# Shaping a minibinder against a cyanobacterial cyclic nucleotide-binding domain

The target is a cyclic nucleotide-binding domain-containing protein from Cyanobacteriota, and the sequence used may represent just one of its domains. The site is largely helical, with strand and loop residues at its edge.

Target sequence: MNLLDTMRALASKGEVVTLRSGDVLFRSGEMGESMYGILEGTIRLTWTAKDGKEGHEDIKAGNVFGAGALVMDNHQRLGTATAAEDSRLIEMNREKFLFAMQEAPMFAVELLASVDERLRDIKLASS

Starting binder, 90 residues: MDEKEVKKILKRKDVKEYMKKLFDDPELKSLKEVGIKVAKLFFALVNFVLKTGDYESYEKAKDIIKEEYKKFVLSEKYKKYKKIFKEFIN

Predicted starting complex, target first:
């Protein structure tokens, strides 16, 4: 079972988020209490690196994002998430995230693999 | 976790040692704590790469982290913790 399937399995009806193109889901520096899976559409993440350069990543349907705020001590969003087109997301709050980490041990492995794949894509796009 | 600590951990032998310390923590109260601590390490490494551009150190460490966690999940120690924590919650 992949990450999005796990999120769907734990979701309730009220956890689907609809965004229009240009809507901001969260901003850099904000406290985050959820991660998201993309059912439809595209989310653009943007951030500023140490040297002041801007980074960005477009994340498409089938993928997940936003887990960093759930695990890092400061619980802050590293970047800003904006809908690049009309999008439908599924939201996993901290409680359900912790349940998944406890009851689905491969969830953590799949999360790491997803983040690694995205980082590889970021590196290739910036080369 | 600060940049110096991340750099130290990114040495291959220190990554394995760090993971072992997470798995052997005598204060462990739940399996989600292990998963969270592994995720924290990984996101700290990702943040370090995005900040510094040191993809080489990340590439060396990422597979070790994933493999050590998978070994733990399949281990007799994990099975013992799962049983203990399930009984404690009841």
């Amino acid at each position: 079972m992949n990450l999005l399937d796990t999120m769907r399995a734990l979701a309730s009806k009220g956890e689907v988020v609809t965004l229009r193109s240009g809507d901001v889901l969260f901003r850099s520096g904000e406290m985050g209490e959820s991660m998201y899976g993309i059912l439809e559409g595209t989310i653009r993440l943007t951030w500023t690196a140490k040297d002041g350069k801007e980074g960005h990543e477009d994340i498409k349907a089938g993928n997940v994002f936003g887990a960093g705020a759930l695990v890092m001590d400061n619980h802050q969003r590293l970047g800003t998430a904006t809908a690049a087109e009309d999008s439908r997301l599924i939201e996993m709050n901290r409680e359900k995230f912790l349940f998944a980490m406890q009851e689905a041990p491969m969830f953590a492995v799949e999360l790491l693999a997803s983040v690694d794949e995205r980082l590889r894509d970021i590196k290739l796009a910036s080369s | 976790m600060d940049e110096k600590e991340v750099k130290k951990i990114l040495k291959r032998k220190d990554v394995k040692e760090y993971m072992k310390k997470l798995f052997d923590d005598p204060e462990l109260k739940s399996l989600k704590e292990v998963g969270i601590k592994v995720a924290k390490l990984f996101f700290a490494l990702v943040n370090f790469v995005l900040k510094t551009g040191d993809y080489e150190s990340y590439e060396k460490a990422k597979d070790i982290i994933k493999e050590e966690y998978k070994k733990f999940v399949l281990s007799e120690k994990y099975k013992k913790y799962k049983k203990i924590f399930k009984e404690f919650i009841n």

The binder meets the site mainly through its third and fourth helices. Each round makes one or more changes to the template, the best design so far. All structures and shifts in binding described here are computed, and none has been confirmed by measurement.

## Round 1: K32D

Binder K32, in helix 3, lies against target L98, M101 and Q102 and makes a backbone hydrogen bond with Q102. The predicted effect of K32D on binding is negative, and the template is kept.

The variant cannot be placed reliably on the target. Aspartate is short and holds its charge near the backbone, so it probably covers this largely nonpolar patch poorly.

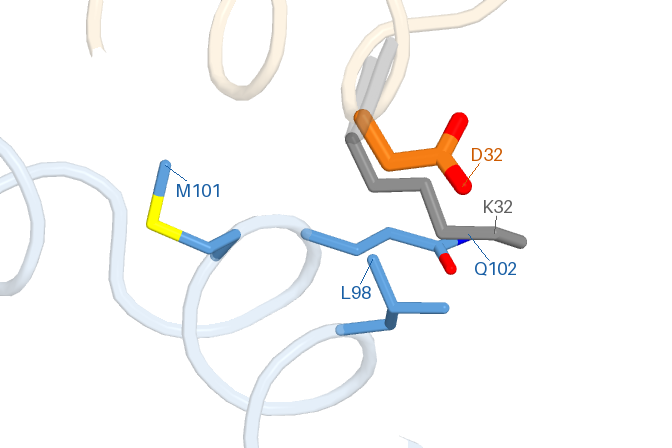
K32D near target L98, M101 and Q102, with the old side chain gray, the new one orange and target residues blue, as in every close-up. In every panel, a dashed line is a polar contact in that particular model; only those that persist from model to model count as bonds in the text.

## Round 2: Y69N

Binder Y69, in helix 4, rests on target A108 and V109 and hydrogen-bonds to the backbone of P105. Predicted affinity following Y69N turns out much lower, so the change is dropped.

No dependable arrangement of the complex emerges. Asparagine can form hydrogen bonds, but it likely lacks the reach and broad nonpolar face that this stretch of target helix calls for.

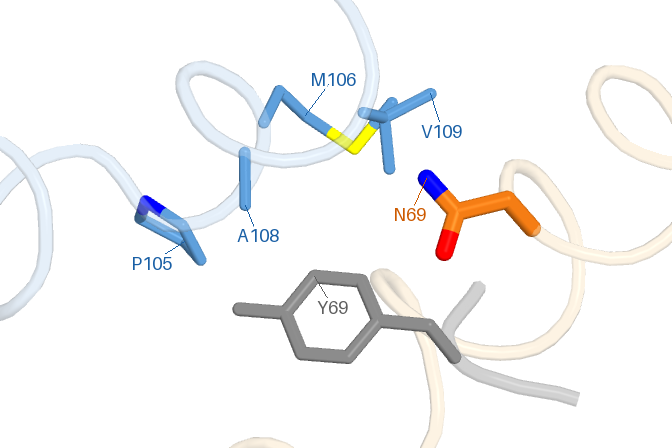
Y69N, laid onto the earlier design's pose, with target P105, M106, A108 and V109.

## Round 3: F42M+Y55Q+Y58N

Binder F42, in helix 3, contacts target L112, V115 and D116. In helix 4, binder Y55 meets target L119 and K123, while binder Y58 touches target L119 and hydrogen-bonds to D116. These changes, when placed in the template, shift predicted binding very unfavorably and are discarded.

The binder's position becomes uncertain. Removing the rings plausibly strips much of the cover from one target helix, although no single change can be blamed.

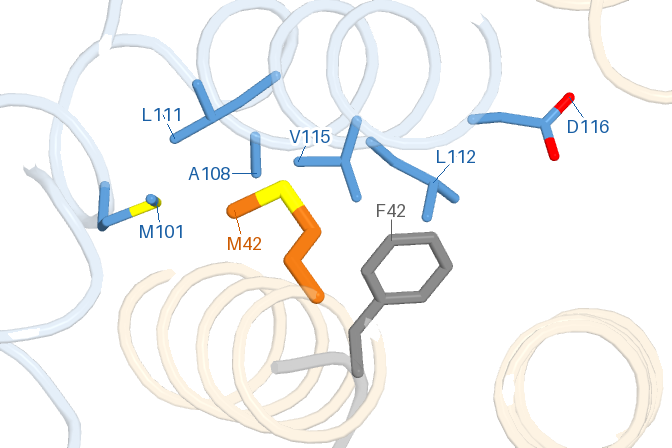
F42M with target M101, A108, L111, L112, V115 and D116.

## Round 4: I36V+K40Y

In helix 3, binder I36 sits against target F97, L98 and M101, and binder K40 touches target V71 and forms a salt bridge with D73. The model suggests that I36V+K40Y leaves affinity far lower than before. The template stands.

Here too the binder finds no convincing placement. Valine may underfill its patch, or tyrosine may crowd its neighbors, but the pair cannot be separated.

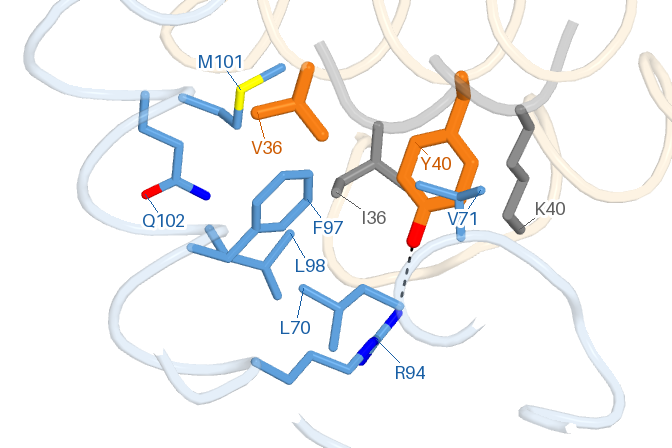
I36V+K40Y with target L70, V71, R94, F97, L98, M101 and Q102.

## Round 5: D2S+Y78A

Binder D2, in a loop, has no lasting contact with the target, while binder Y78, in helix 5, leans on target P105. If the binder takes on D2S+Y78A, its engagement is expected to be greatly enhanced. This variant becomes the template.

Neither new residue steadily touches the target, but binder L31 now reaches target P105. Removing the bulky ring may let the binder settle more closely. The contacts do not fully explain so large a gain, and D2S may share in it.

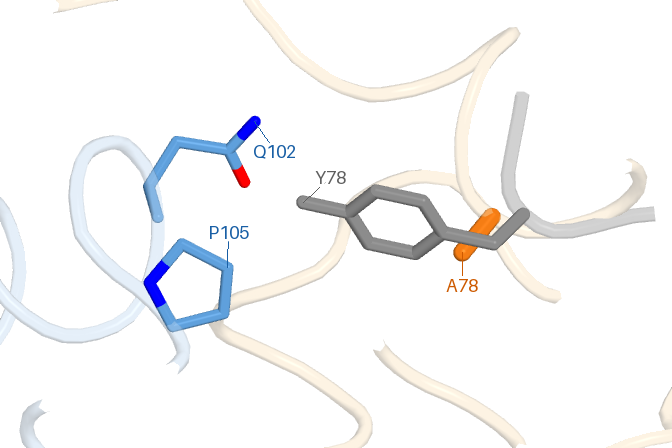
Y78A with target Q102 and P105.

## Round 6: K62R+I65V

In helix 4, binder K62 forms a salt bridge with target D116, and binder I65 grazes target L112. Once K62R+I65V is introduced, the modelled interaction weakens, and the pair is set aside.

Arginine keeps the salt bridge, but valine falls short of the target, and binder K66 loses target L112. Thinner packing there may outweigh a new salt bridge from binder E59 to target K123.

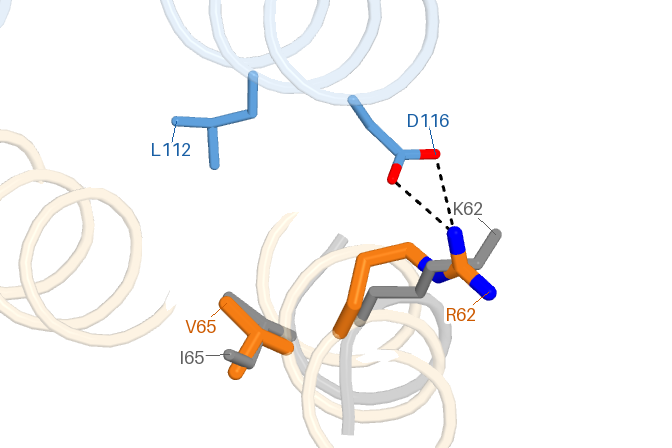
K62R+I65V with target L112 and D116.

## Round 7: A39L

Binder A39, in helix 3, touches only target V71. The predicted effect of A39L on binding is positive, and it joins the template.

Leucine keeps that contact and extends to target M101, L111 and L112, while binder Y69 also gains target L112. The larger side chain appears to fill a hydrophobic hollow that alanine leaves open, burying more nonpolar surface.

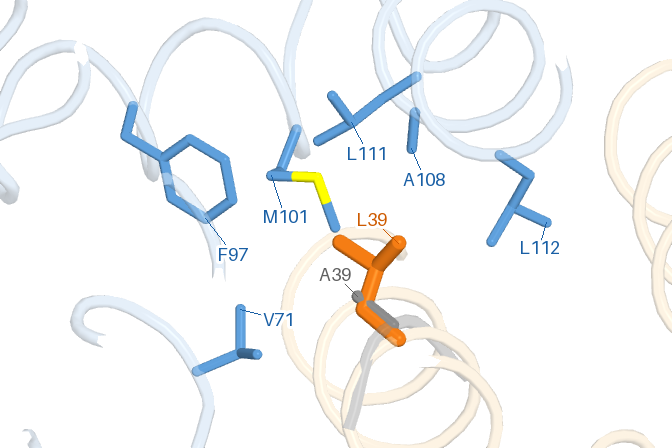
A39L with target V71, F97, M101, A108, L111 and L112.

## Round 8: F42Y

In the current template, binder F42 lies on target L112 and V115. Computed affinity following F42Y turns out far lower, so phenylalanine stays.

Tyrosine retains those contacts and adds a hydrogen bond to the backbone of target L112, while binder K66 loses its packing against target D116. The hydroxyl may cost more in crowding and lost hydration than its bond repays.

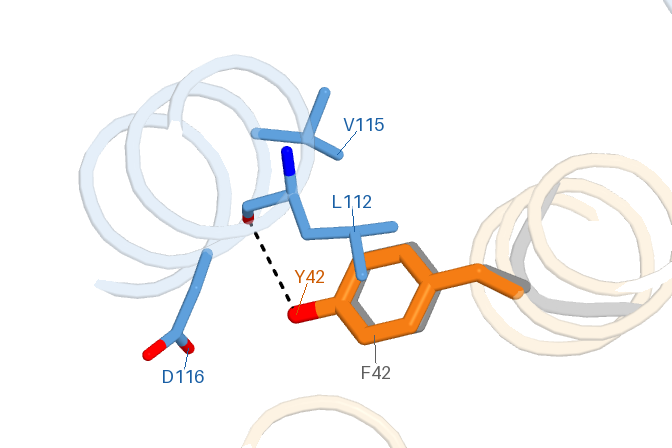
F42Y with target L112, V115 and D116.

## Round 9: K40S+Y55L

Binder K40 touches target V71 and pairs with D73, and binder Y55 covers target L119 and K123. K40S+Y55L, when placed in the template, shifts predicted binding unfavorably and is not kept.

Serine only brushes target V71 and M72, and leucine has no stable target contact. Either loss could account for the result on this evidence alone.

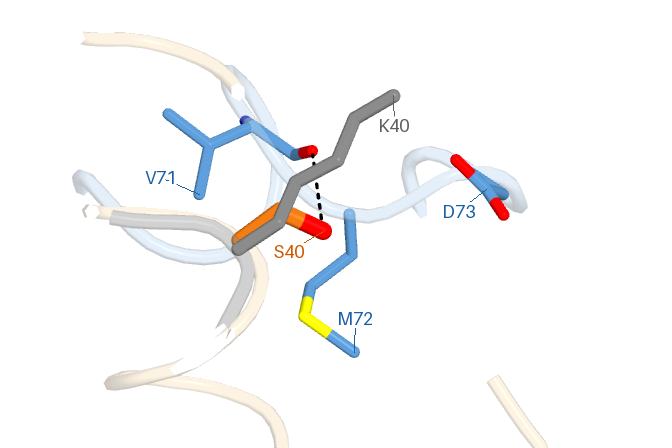
K40S with target V71, M72 and D73.

## Round 10: Y58W

Binder Y58 hydrogen-bonds to target D116 and rests on L119. The model suggests that Y58W leaves affinity about where it was, and the template is unchanged.

Tryptophan lies against both target residues without the hydrogen bond. Its broader ring may compensate, which suggests that this particular bond is replaceable.

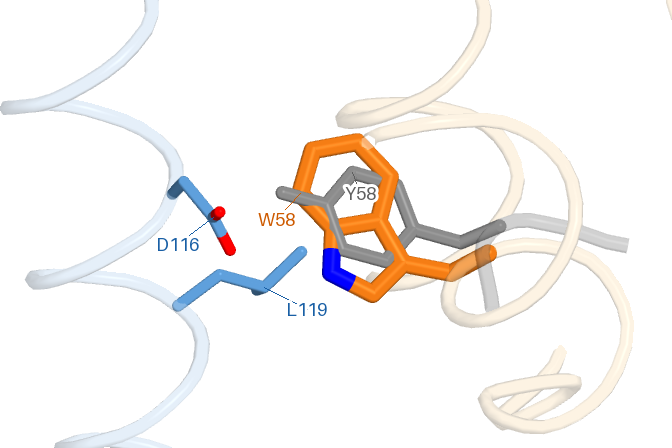
Y58W with target D116 and L119.

## Round 11: I36L+Y55L

Binder I36 now contacts target L98, and binder Y55 still meets target L119 and K123. If the binder takes on I36L+Y55L, its engagement is predicted to be impaired. Neither change is retained.

Binder L36 adds target M101, but binder L55 again fails to hold a contact, and binder V49 and L50 both lose target L119. Its recurrence in round 9 and here makes Y55L the likelier culprit, though it is not tested alone.

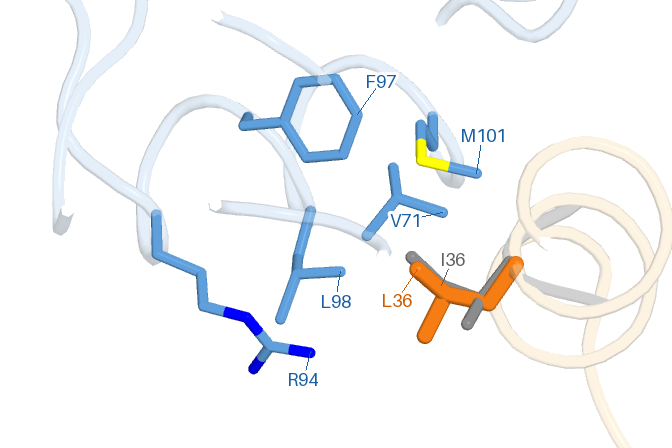
I36L with target V71, R94, F97, L98 and M101.

## Round 12: V38Y+K40N

Binder V38, in helix 3, just reaches target L112, while binder K40 engages target V71 and D73. Once V38Y+K40N is introduced, the modelled interaction weakens sharply, and the template stays.

Tyrosine meets target A108 and L112, and asparagine hydrogen-bonds to target D73 and the backbone of V71. However, binder L39 loses target L112, and binder V49 and Y55 lose target L119. The new contacts may come at the price of better packing elsewhere.

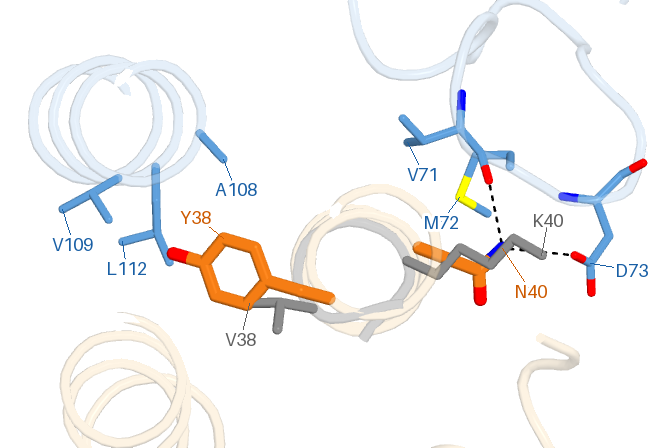
V38Y+K40N with target V71, M72, D73, A108, V109 and L112.

## Round 13: A44I+Y55F+Y58F

Binder A44, in helix 3, skims target M72. Binder Y55 and Y58 share target L119, the former also touching K123 and the latter bonding to D116. The predicted effect of A44I+Y55F+Y58F is roughly neutral, so the template is kept.

Isoleucine settles against target M72, and binder F55 covers target L119, I122 and K123, but binder F58 loses steady contact. Gains and losses may cancel. At position 55, the ring seems to matter more than the hydroxyl.

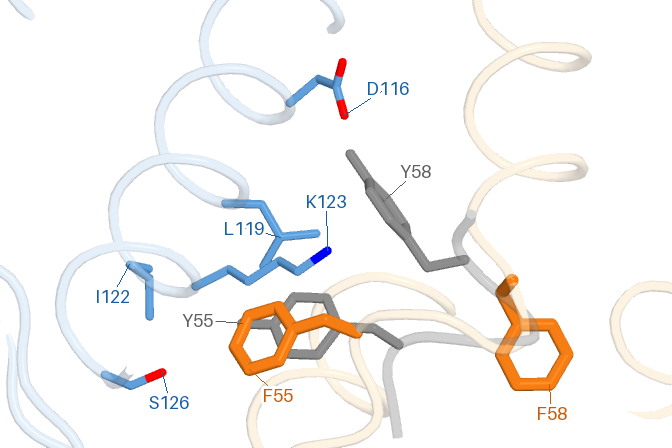
Y55F+Y58F with target D116, L119, I122, K123 and S126.

## Round 14: K40A+V73I+L74I

Binder K40 meets target V71 and D73. In helix 4, binder V73 contacts target P105, M106 and V109, and binder L74 grazes target M106. Predicted affinity following K40A+V73I+L74I turns out lower, and the changes are dropped.

Alanine keeps target V71 without the salt bridge, binder I73 retains only target P105, and binder I74 has no lasting contact. A poorer fit around target M106 is one possible cause, though the changes are not separated.

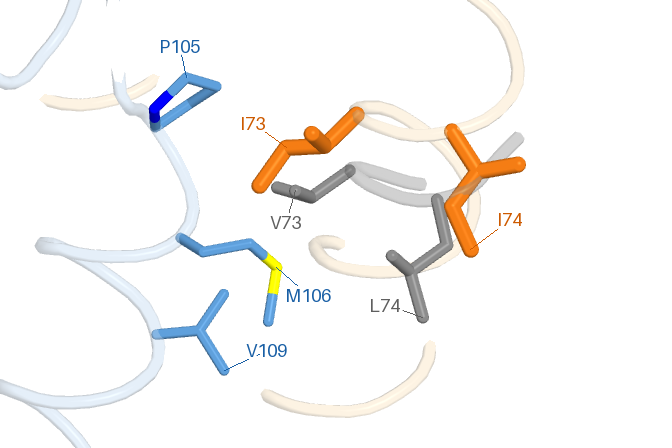
V73I+L74I with target P105, M106 and V109.

## Round 15: S30G+Y58L

Binder S30, in a loop, lightly touches target Q102, and binder Y58 spans target D116 and L119. S30G+Y58L, when placed in the template, shifts computed binding unfavorably and is discarded.

Leucine holds target L119 but not D116. Glycine makes no steady contact, and binder L31 and K32 lose their backbone hydrogen bonds to target Q102. A looser loop, the smaller side chain at 58, or both may be responsible.

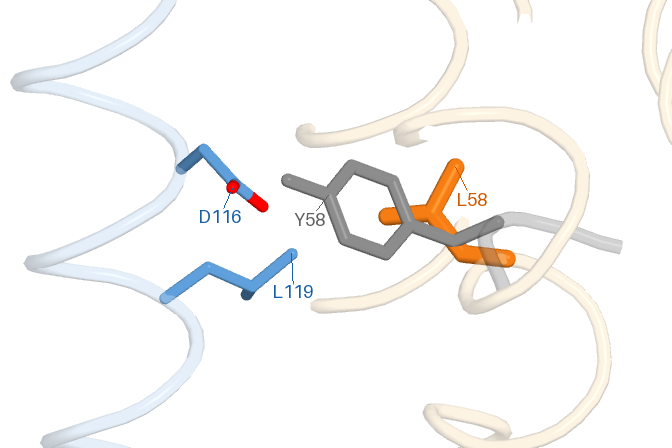
Y58L with target D116 and L119.

## Round 16: K40E

Binder K40 rests on target V71 and pairs its positive charge with target D73. The model suggests that K40E leaves affinity essentially where it was, and the template stands.

Glutamate touches target M72 and sits near the like charge of D73. Since even charge reversal is tolerated, the salt bridge probably contributes little, perhaps because water screens it. The earlier setbacks involving position 40 therefore more likely reflect side-chain shape or the accompanying changes.

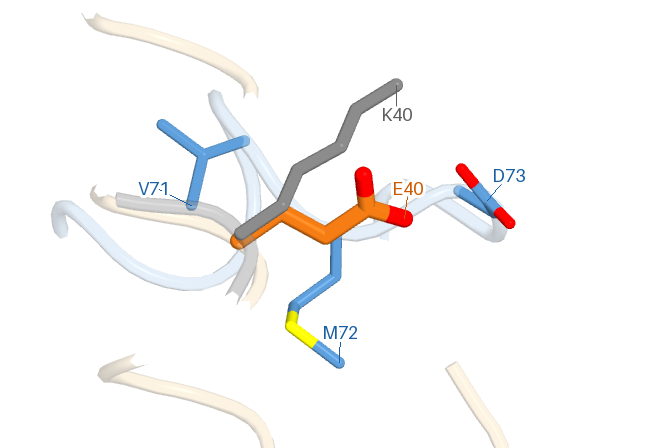
K40E with target V71, M72 and D73.

## Round 17: L50A

Binder L50, in helix 3, nestles against target W47, L78 and L119 and makes a backbone hydrogen bond with W47. If the binder takes on L50A, its engagement is expected to be severely impaired, so leucine remains.

Alanine scarcely reaches target W47 and A49, and binder V49 also loses target L119. Leucine appears to be an anchor, filling a hydrophobic pocket between the target's strand and helix that a methyl group cannot.

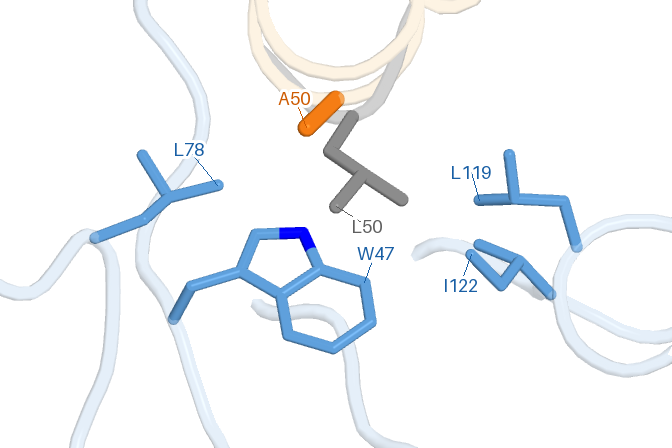
L50A with target W47, L78, L119 and I122.

## Round 18: K32R+F43M+K51N

Binder K32 contacts target M101 and Q102, and binder F43 covers target A67, G68, V71 and V115. Binder K51, also in helix 3, touches target L78 and bonds backbone to backbone with target K50. Once K32R+F43M+K51N is introduced, the modelled interaction persists at about the same strength. The template is unchanged.

Arginine adds target L98, methionine keeps the ring's partners except V115, and asparagine hydrogen-bonds to the backbone of target K50. Each appears to preserve much of its predecessor's role, although opposing effects could be hidden.

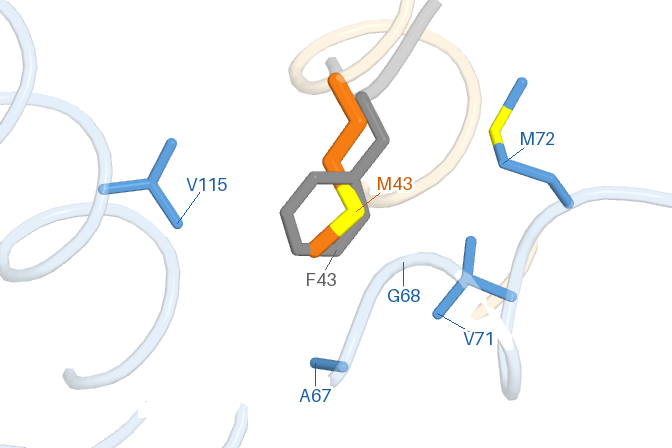
F43M with target A67, G68, V71, M72 and V115.

## Round 19: M19L+K32P+K40S

Binder M19, in helix 2, has no steady target contact. Binder K32 touches target M101 and Q102, with a backbone hydrogen bond to the latter, and binder K40 meets target V71 and D73. The predicted effect of M19L+K32P+K40S is positive, and this variant becomes the template.

Leucine stays clear of the target, and serine only skims target V71, M72 and D73. Proline lies against target L98, M101 and Q102, while binder L39 gains target F97. Although the backbone bonds from binder positions 31 and 32 to target Q102 disappear, proline offers a nonpolar surface and may steady the start of helix 3. The credit belongs to the combination.

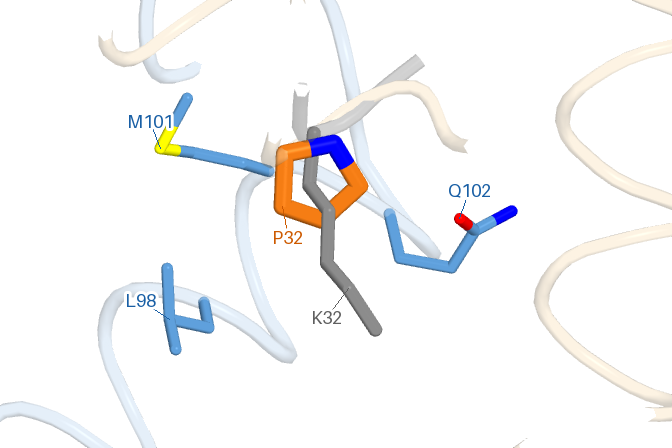
K32P with target L98, M101 and Q102.

## The best design

The round 19 design, carrying D2S+M19L+K32P+A39L+K40S+Y78A, is the best overall. It is predicted to bind far better than the starting design, and its interface is modelled with confidence.

Final sequence: MSEKEVKKILKRKDVKEYLKKLFDDPELKSLPEVGIKVLSLFFALVNFVLKTGDYESYEKAKDIIKEEYKKFVLSEKAKKYKKIFKEFIN

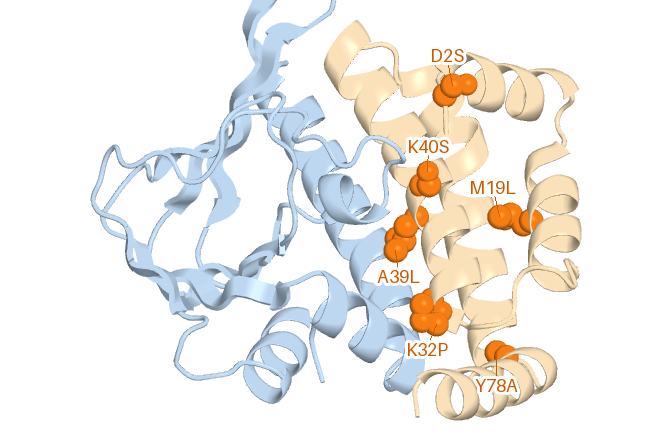
The final complex, with the target pale blue, the binder pale orange and side chains that differ from the start shown as orange spheres.

## What this target wants from a binder

The predictions favor a well-fitted hydrophobic face on binder helix 3. The clearest evidence supports leucine at 39, among target V71, F97, M101 and L112, phenylalanine at 42, on target L112 and V115, and leucine at 50, against target W47, L78 and L119. Binder I36 and F43 extend this face, with methionine apparently tolerated at 43. Position 32 accommodates proline or a long basic side chain beside target M101 and Q102.

On helix 4, the predictions favor tyrosine at 69 over target A108 and V109, and aromatic rings at 55 and 58 near target L119. Binder K62 and K66 pair with target D116 in the final model, whereas the salt bridge from position 40 appears dispensable. Alanine at 78 is favored, though only tested alongside D2S.

The predictions argue against aspartate at 32, tyrosine at 42, alanine at 50, asparagine at 69 and probably leucine at 55. Above all, they discourage trading close nonpolar packing for an extra hydrogen bond or salt bridge.